Designing an antibody Fv against a beta-hexosaminidase N-terminal domain protein

The target is a beta-hexosaminidase bacterial type N-terminal domain-containing protein from Cytophagia.

Target sequence (residues cited without a prefix): MPLHFLLYTFYFFQSAQPFVLPQKPLIAVAGTNPELRQMAEQFAKQLGSATGRNTRVFAGNFRVKNGINLVVSKDPKLGKEGYFLEVTTQQITITAEQTAGFRNGLNALLKRMPVEIANATKTENVKWEVACCYVQSTD

Starting Fv (heavy chain H: and light chain L:, each numbered sequentially): VH: EVQLVESGGGLVQPGGSLRLSCAASGFTTIVHKDTWVRQAPGKGLEWIGYIYNILDSTYYASWAKSRSTISRDTSKNTVYLQMGSLRAEDMAVYYCARGHPETHKYLEAWGQGTTVTVSS VL: AIRMTQSPSSFSASTGDRVTITCQASESIFDTLSWYQQKPGKAPKLLIYYADDLASGVPSRFSGSGSGTDFTLTISSLQPEDFATYYCAQVVEYGDPRIVFGGGTKVEIK

The predicted pose of the binder on its target:
Amino acid sequence: MPLHFLLYTFYFFQSAQPFVLPQKPLIAVAGTNPELRQMAEQFAKQLGSATGRNTRVFAGNFRVKNGINLVVSKDPKLGKEGYFLEVTTQQITITAEQTAGFRNGLNALLKRMPVEIANATKTENVKWEVACCYVQSTD
Amino acid sequence: EVQLVESGGGLVQPGGSLRLSCAASGFTTIVHKDTWVRQAPGKGLEWIGYIYNILDSTYYASWAKSRSTISRDTSKNTVYLQMGSLRAEDMAVYYCARGHPETHKYLEAWGQGTTVTVSS
Amino acid sequence: AIRMTQSPSSFSASTGDRVTITCQASESIFDTLSWYQQKPGKAPKLLIYYADDLASGVPSRFSGSGSGTDFTLTISSLQPEDFATYYCAQVVEYGDPRIVFGGGTKVEIK
């Protein structure tokens, strides 16, 4: 019986717990891309207005704890409009090559946030959480 | 709970090449990043490169880029490191490691390493 | 590029001692520092991530602190299994991705 040919055992695990938005949200972006920085600032303003939380943009070369991270990848499979969105309990990551991909990824994230994210002022008693997920949209 | 086992080490000659394997088993996640790190005798840890299982995206340390290839075989749950133009300074224990499932950057799971010896 | 400087490079200690090891980054990295333990002939083991979060299964006698550029690993009461080499590390993820390890600190039995 060739059961000994099974050298690997995999279990897929996806957390049932959501990403919980911090009380001081932080959006991390690549430090030298001014267009991406401006997009991150606009998203930070929307998030801050809807949540009432002091939301900041960090421009640097690393992801931050409990952050929303915009990560540039030059992988040609992404193309101009492609992105990955990953939500874990400890971070949110949008990976794209170009500004259009980041915009599409941010829109995908917004659709997964509480509907109150569209409000111009803070709404009380909202659970600011995002279910863990993985979304791929490539060319 | 992921288990990583490196193999393919041994004696190689200067100017030769190596092909190391990192076989994964046990618990895993949909997204994972697998990293190669080496350690020369009596020295510290040195990063070589990684592969993200999404799009098989690879990145390398600048010193390794011209002579190294990291690849993946999804059917065997195995990551490979190929390196050519070997020199004495490439003598080391080679580890593979998998990033923490929530962050993908902090190296939570490590294999036991495979030793590469470069000699005349 | 970010450089990680560990000190001391080595020292001797006794079981029961309080041990501190420092790591300095050449520029601010917020709290994105990790610590690894490595025993002779063994693979490294993740101890601490995000400067002060204990990895799964790590004893509570280990703690991390710091933010910005200055970070400390503390072992509150050194045990026989803690004689090892300790590495700090920072991960660069944008632009030119890399892991930057400190030079290591060897804790030896006195």

All structures and all gains or losses in binding described here are computed, and none has been checked by experiment.

What does L:F30Y do, given that L:Phe30 in CDR-L1 rests against the target's Leu26, Phe58 and Val64? It is expected to reduce affinity. The variant has no reliable pose, but the added hydroxyl may be awkward to bury in this nonpolar patch.

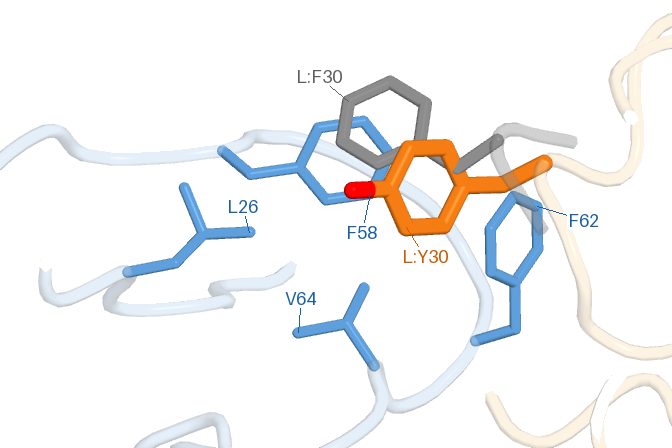
L:F30Y is shown near Leu26, Phe58, Phe62 and Val64, with the old side chain gray, the new one orange and target residues blue. Here and below, any dashes link polar atoms that lie close in one sampled model; the discussion ignores those that don't recur across predictions.

How does H:H104N fare, replacing a CDR-H3 histidine that lies against Glu86 and hydrogen bonds to it? The modelled interaction gets much weaker. The new contacts are uncertain, but asparagine probably cannot match the ring's reach, its packing or its possible positive charge beside an acid.

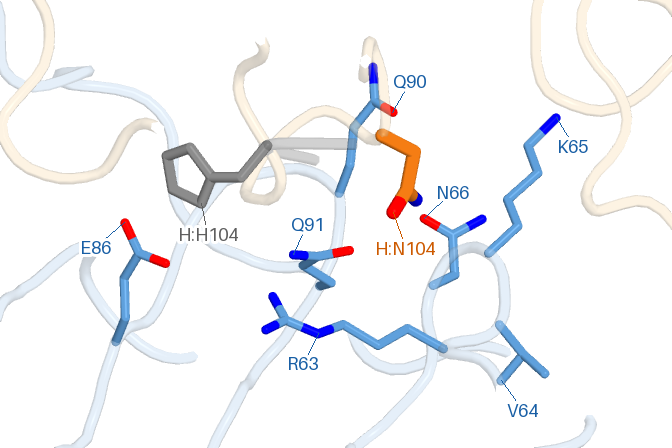
H:H104N is laid onto the earlier design's pose, near Arg63, Glu86, Gln90 and Gln91.

What about H:F27W + H:T28L, at two CDR-H1 positions with no lasting target contact? The pair is disfavored by the calculation. No dependable structure emerges, and contacts do not explain the loss. The larger side chains may distort the loop that carries the contact residues H:Ile30 and H:Val31.

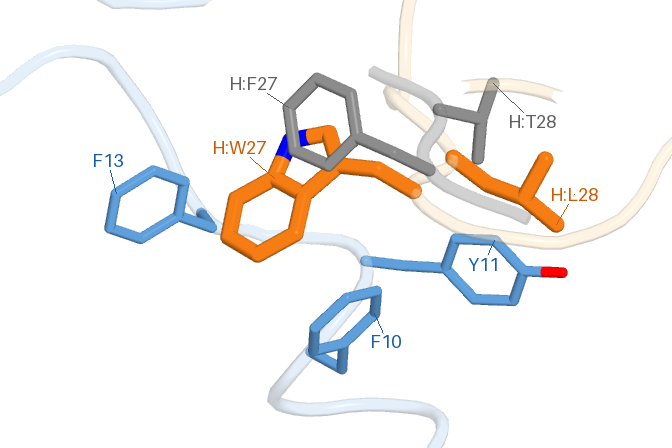
H:F27W + H:T28L is shown with the target's Phe10, Tyr11 and Phe13.

What happens with L:F30Y + L:G95P, which revisits the ring against Leu26, Phe58 and Val64 and replaces a CDR-L3 glycine lacking any stable contact? Predicted affinity is about unchanged, so the starting design remains the running best. L:Tyr30 touches Leu26 and Phe62, while L:Pro95 has no regular partner. Elsewhere, H:Tyr59 gains a hydrogen bond to Ser73 and H:Leu55 leaves Asp75. Since the tyrosine alone is disfavored, proline seems to compensate, perhaps by stiffening its loop.

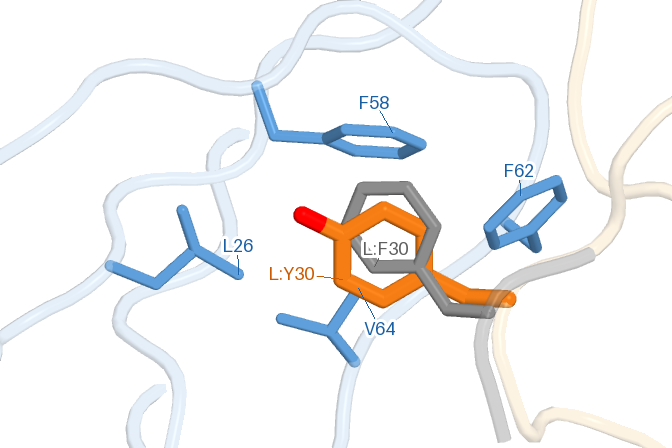
L:F30Y is shown among the target's Leu26, Phe58, Phe62 and Val64.

What follows from H:F27W + L:D53Q, where the phenylalanine has no persistent contact and the CDR-L2 aspartate forms a salt bridge with Lys65? This variant is expected to be a much weaker binder, and its placement is uncertain. Neutral glutamine cannot keep the charge pair, a plausible cause, although the tryptophan may share the blame.

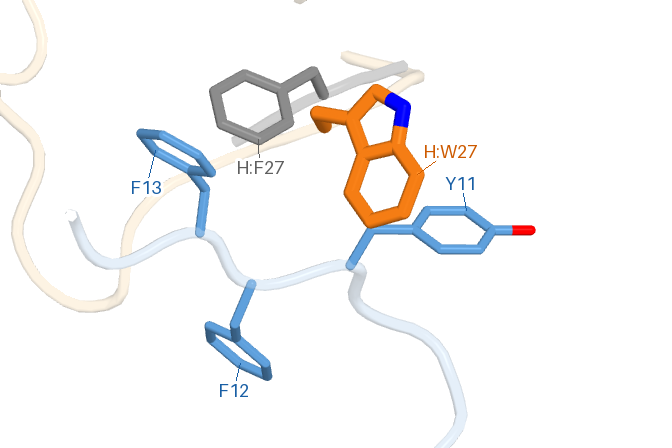
H:F27W is shown near the target's Tyr11, Phe12 and Phe13.

How does CDR-L1 take L:S28P, at a serine that only grazes Phe62? The mutation is expected to reduce affinity. No trustworthy pose is available, but proline restricts the backbone and removes its amide hydrogen, which could displace nearby L:Phe30.

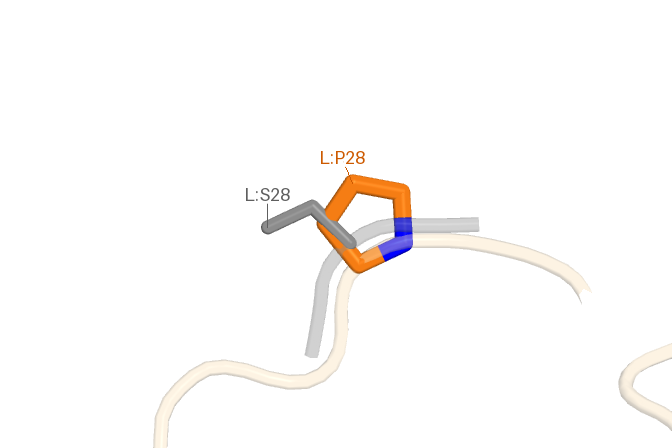
L:S28P is shown with no target residue close enough to draw.

What comes of H:I54V + L:T32D, where the CDR-H2 isoleucine sits on Phe84 and Tyr134 and the CDR-L1 threonine on Phe62? The modelled interaction gets stronger, and both mutations enter the running best. Each new residue keeps its predecessor's partners. Around them, H:Tyr52 meets Phe84, H:Ser57 settles against Asp75 and H:Tyr59 hydrogen bonds to Ser73, while H:Leu55 loses Phe84, L:Phe30 loses Phe58 and H:Lys105 loses its bond to the Arg63 backbone. The smaller valine may let CDR-H2 seat differently, but neither mutation is tested alone.

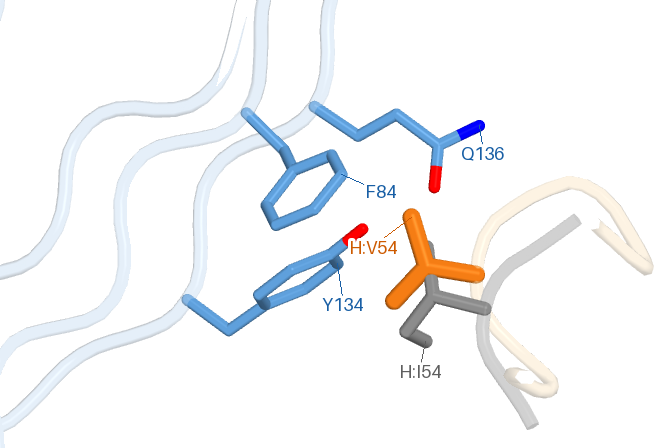
H:I54V is shown with the target's Phe84, Tyr134 and Gln136.

What does L:F30I do, with the phenylalanine now touching Phe62 and Val64? The calculation finds little difference, and the mutation is not kept. Isoleucine reaches both residues and Phe58, and L:Asp31 gains contact with Lys65, including a bond to its backbone. However, H:Glu102 loses a hydrogen bond to Thr88 and H:Lys33 nears the like-charged Arg63. These changes may cancel, and the patch apparently accepts a nonpolar side chain without a ring.

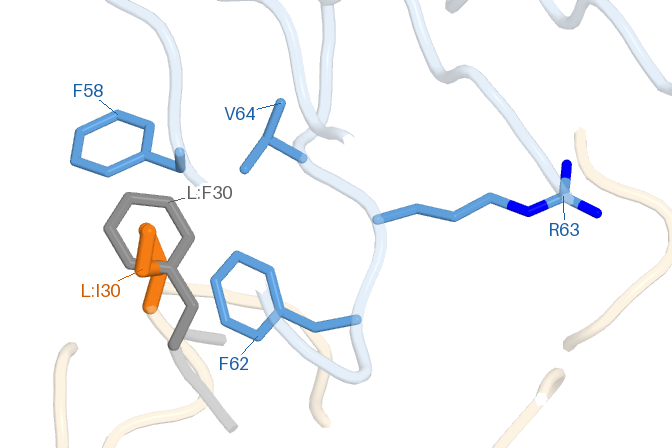
L:F30I is shown beside the target's Phe58, Phe62, Arg63 and Val64.

How about H:T58K + H:E102H, where the threonine just brushes Asp75 and the CDR-H3 glutamate hydrogen bonds to Thr88 and Thr89 while leaning on Gln90? The pair is strongly disfavored by the calculation and yields no reliable structure. Histidine probably cannot reproduce the carboxylate's network of hydrogen bonds, though the lysine's part is unknown.

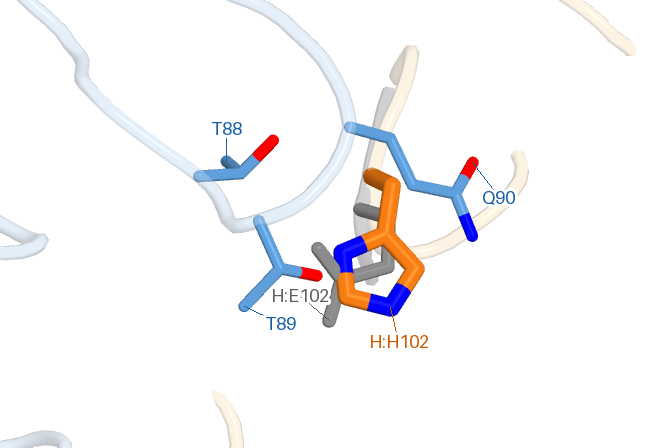
H:E102H is shown with the target's Thr88, Thr89 and Gln90.

What is the effect of H:V54H + L:E27H, replacing the valine on Phe84 and Tyr134 and a CDR-L1 glutamate at the edge of Asn61? It is expected to reduce affinity sharply. The new contacts cannot be assigned. A larger, polar ring may fit poorly on an aromatic surface that accepts isoleucine and valine, but the light chain mutation could also matter.

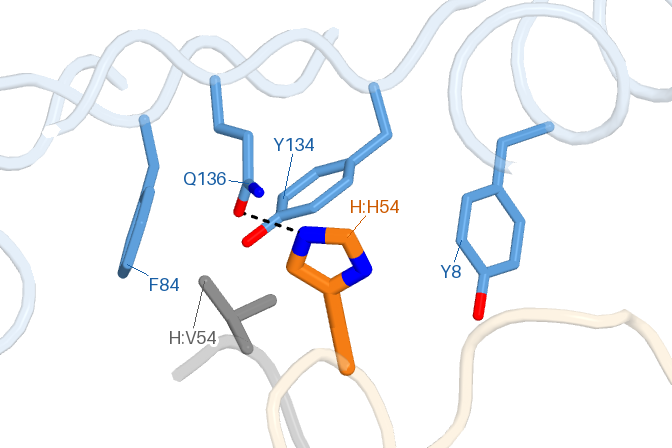
H:V54H is shown near the target's Tyr8, Phe84, Tyr134 and Gln136.

What do two aromatic replacements, H:L55F + L:E93Y, do where leucine touches Lys77, Leu78, Gln136 and Thr138 and glutamate forms a salt bridge with Arg63? The modelled interaction gets weaker. H:Phe55 bonds to Lys77 through its backbone but lies against only Gln136. L:Tyr93 contacts Phe62 and hydrogen bonds to Arg63 and, through its backbone, Asn61. Elsewhere, L:Asp32 gains a bond to the Arg63 backbone and H:Ser57 loses its packing with Asp75. The new bonds probably do not repay the lost salt bridge and leucine's broader fit.

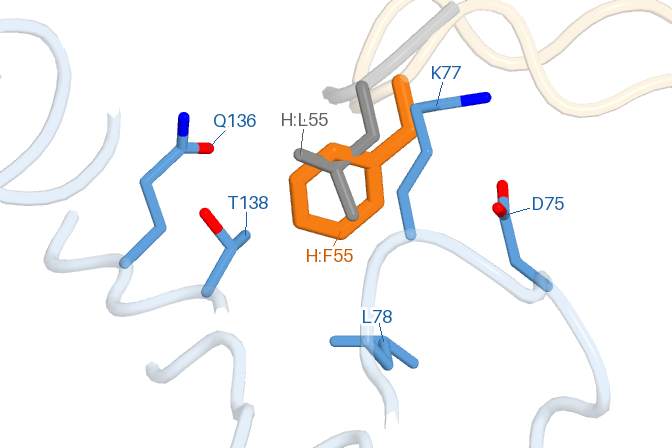
H:L55F is shown among the target's Asp75, Lys77, Leu78, Gln136 and Thr138.

What if H:Y59R + L:Y50H replaces two tyrosines, the first bonded to Ser73 and the second lying along Lys65 and bonded to Gln91? The result is expected to be a far weaker binder, with no dependable pose. Flexible arginine and shorter histidine may both fail to place a polar group where tyrosine holds its hydroxyl. Their effects cannot be separated.

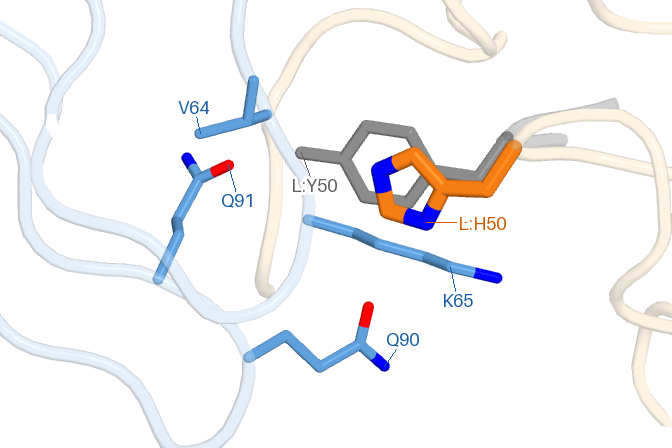
L:Y50H is shown with the target's Val64, Lys65, Gln90 and Gln91.

How does L:Y49R + L:D52E fare, changing a framework tyrosine that hydrogen bonds to Gln90 and a CDR-L2 aspartate that skims Lys65? The calculation disfavors it. Neither new residue holds a target contact, and the bonds from H:Glu102 to Thr88 and from L:Tyr50 to Gln91 made by their side chains disappear. H:Lys33 approaches Arg63, to which the H:Thr103 backbone gains a bond. These shifts do not clearly explain the loss, though an extra positive charge may be unwelcome near this basic stretch of the target.

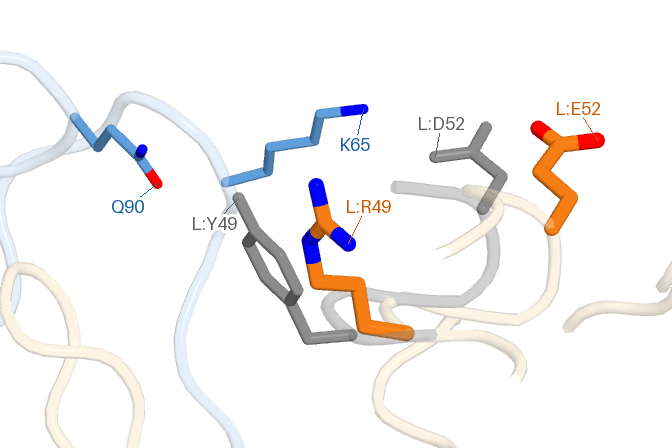
L:Y49R + L:D52E is shown near the target's Lys65 and Gln90.

What happens with H:T103S + L:F30I, where the CDR-H3 threonine rests on Gln91 and the phenylalanine on Phe62 and Val64? The modelled interaction gets far weaker, and the pose is uncertain. Because L:F30I alone makes little difference, suspicion falls on the serine or the combination. Threonine's methyl group may support both the Gln91 contact and the loop's shape.

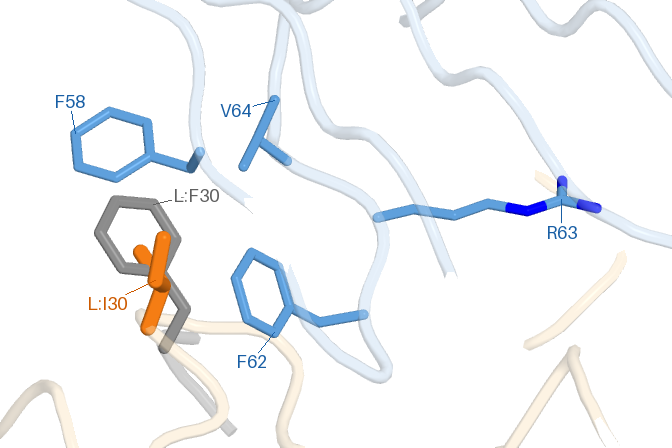
L:F30I is shown with the target's Phe58, Phe62, Arg63 and Val64.

What about L:Y49T + L:G95P, replacing the tyrosine bonded to Gln90 and a glycine now in faint contact with Lys74? The pair is expected to enhance affinity and joins the running best. L:Thr49 has no stable contact, while the L:Pro95 backbone hydrogen bonds to Lys74. H:Glu102 gains a bond to the Gln90 backbone, and the H:Thr103 backbone gains one to Arg63. Against that, L:Tyr50 loses its Gln91 bond, L:Tyr94 loses packing with Asn61 and H:Lys33 nears Arg63. Proline may hold CDR-L3 in a useful shape and threonine may leave room for CDR-H3, but the credit belongs to the pair.

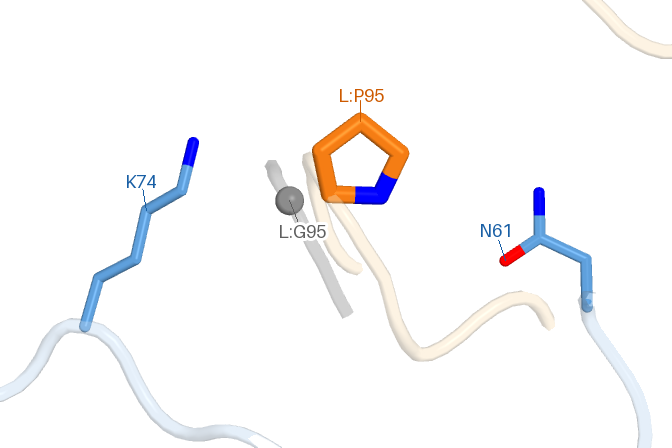
L:G95P is shown beside the target's Asn61 and Lys74.

What does H:K105L do to a CDR-H3 lysine that now lies against Arg63, with their positive charges close together? The variant is expected to be a stronger binder and becomes the running best. Leucine still touches Arg63, so it probably preserves the nonpolar contact while removing the repulsion.

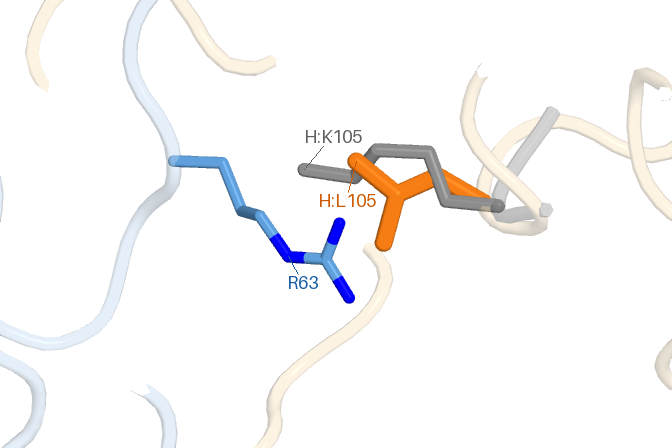
H:K105L is shown next to the target's Arg63.

The best design overall carries H:I54V + H:K105L + L:T32D + L:Y49T + L:G95P and is expected to be a much stronger binder than the starting Fv. Its sequence is: VH: EVQLVESGGGLVQPGGSLRLSCAASGFTTIVHKDTWVRQAPGKGLEWIGYIYNVLDSTYYASWAKSRSTISRDTSKNTVYLQMGSLRAEDMAVYYCARGHPETHLYLEAWGQGTTVTVSS VL: AIRMTQSPSSFSASTGDRVTITCQASESIFDDLSWYQQKPGKAPKLLITYADDLASGVPSRFSGSGSGTDFTLTISSLQPEDFATYYCAQVVEYPDPRIVFGGGTKVEIK

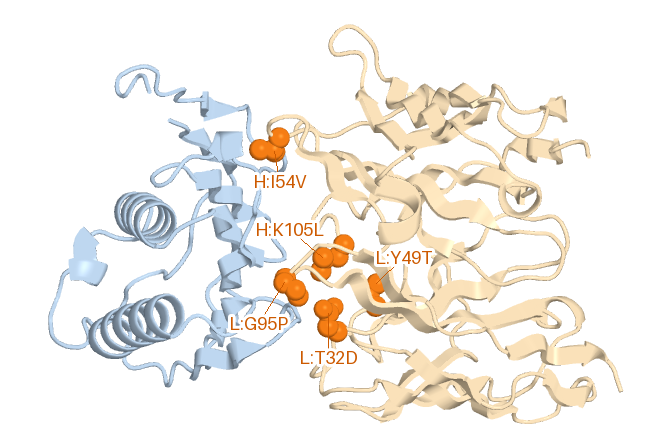
The final complex is shown with the target pale blue, the binder pale orange and the side chains that differ from the start as orange spheres.

What, then, does this target want from a binder? In CDR-H3, the predictions favor a precise polar fit: H:Glu102 on Thr88 and Thr89, H:Thr103 on Gln91 and H:His104 on Glu86. Beside Arg63, they prefer leucine to lysine at H:105, the only gain traced to a single mutation. In CDR-H2, they favor aliphatic side chains, with H:Val54 on Phe84 and Tyr134 and H:Leu55 on Lys77 and Leu78, alongside H:Tyr59 bonded to Ser73.

On the light chain, the predictions favor phenylalanine or isoleucine at L:30 for the Phe58, Phe62 and Val64 patch, tyrosine at L:50, and acids at L:53 and L:93 to pair with Lys65 and Arg63. L:Asp32, L:Thr49 and L:Pro95, like H:Val54, are supported only as members of pairs. The calculations generally disfavor variants that remove those salt bridges, alter H:102 to H:104, put rings at H:54 or H:55, add bulk at H:27 and H:28, or place proline at L:28, though much of that evidence also comes from paired mutations.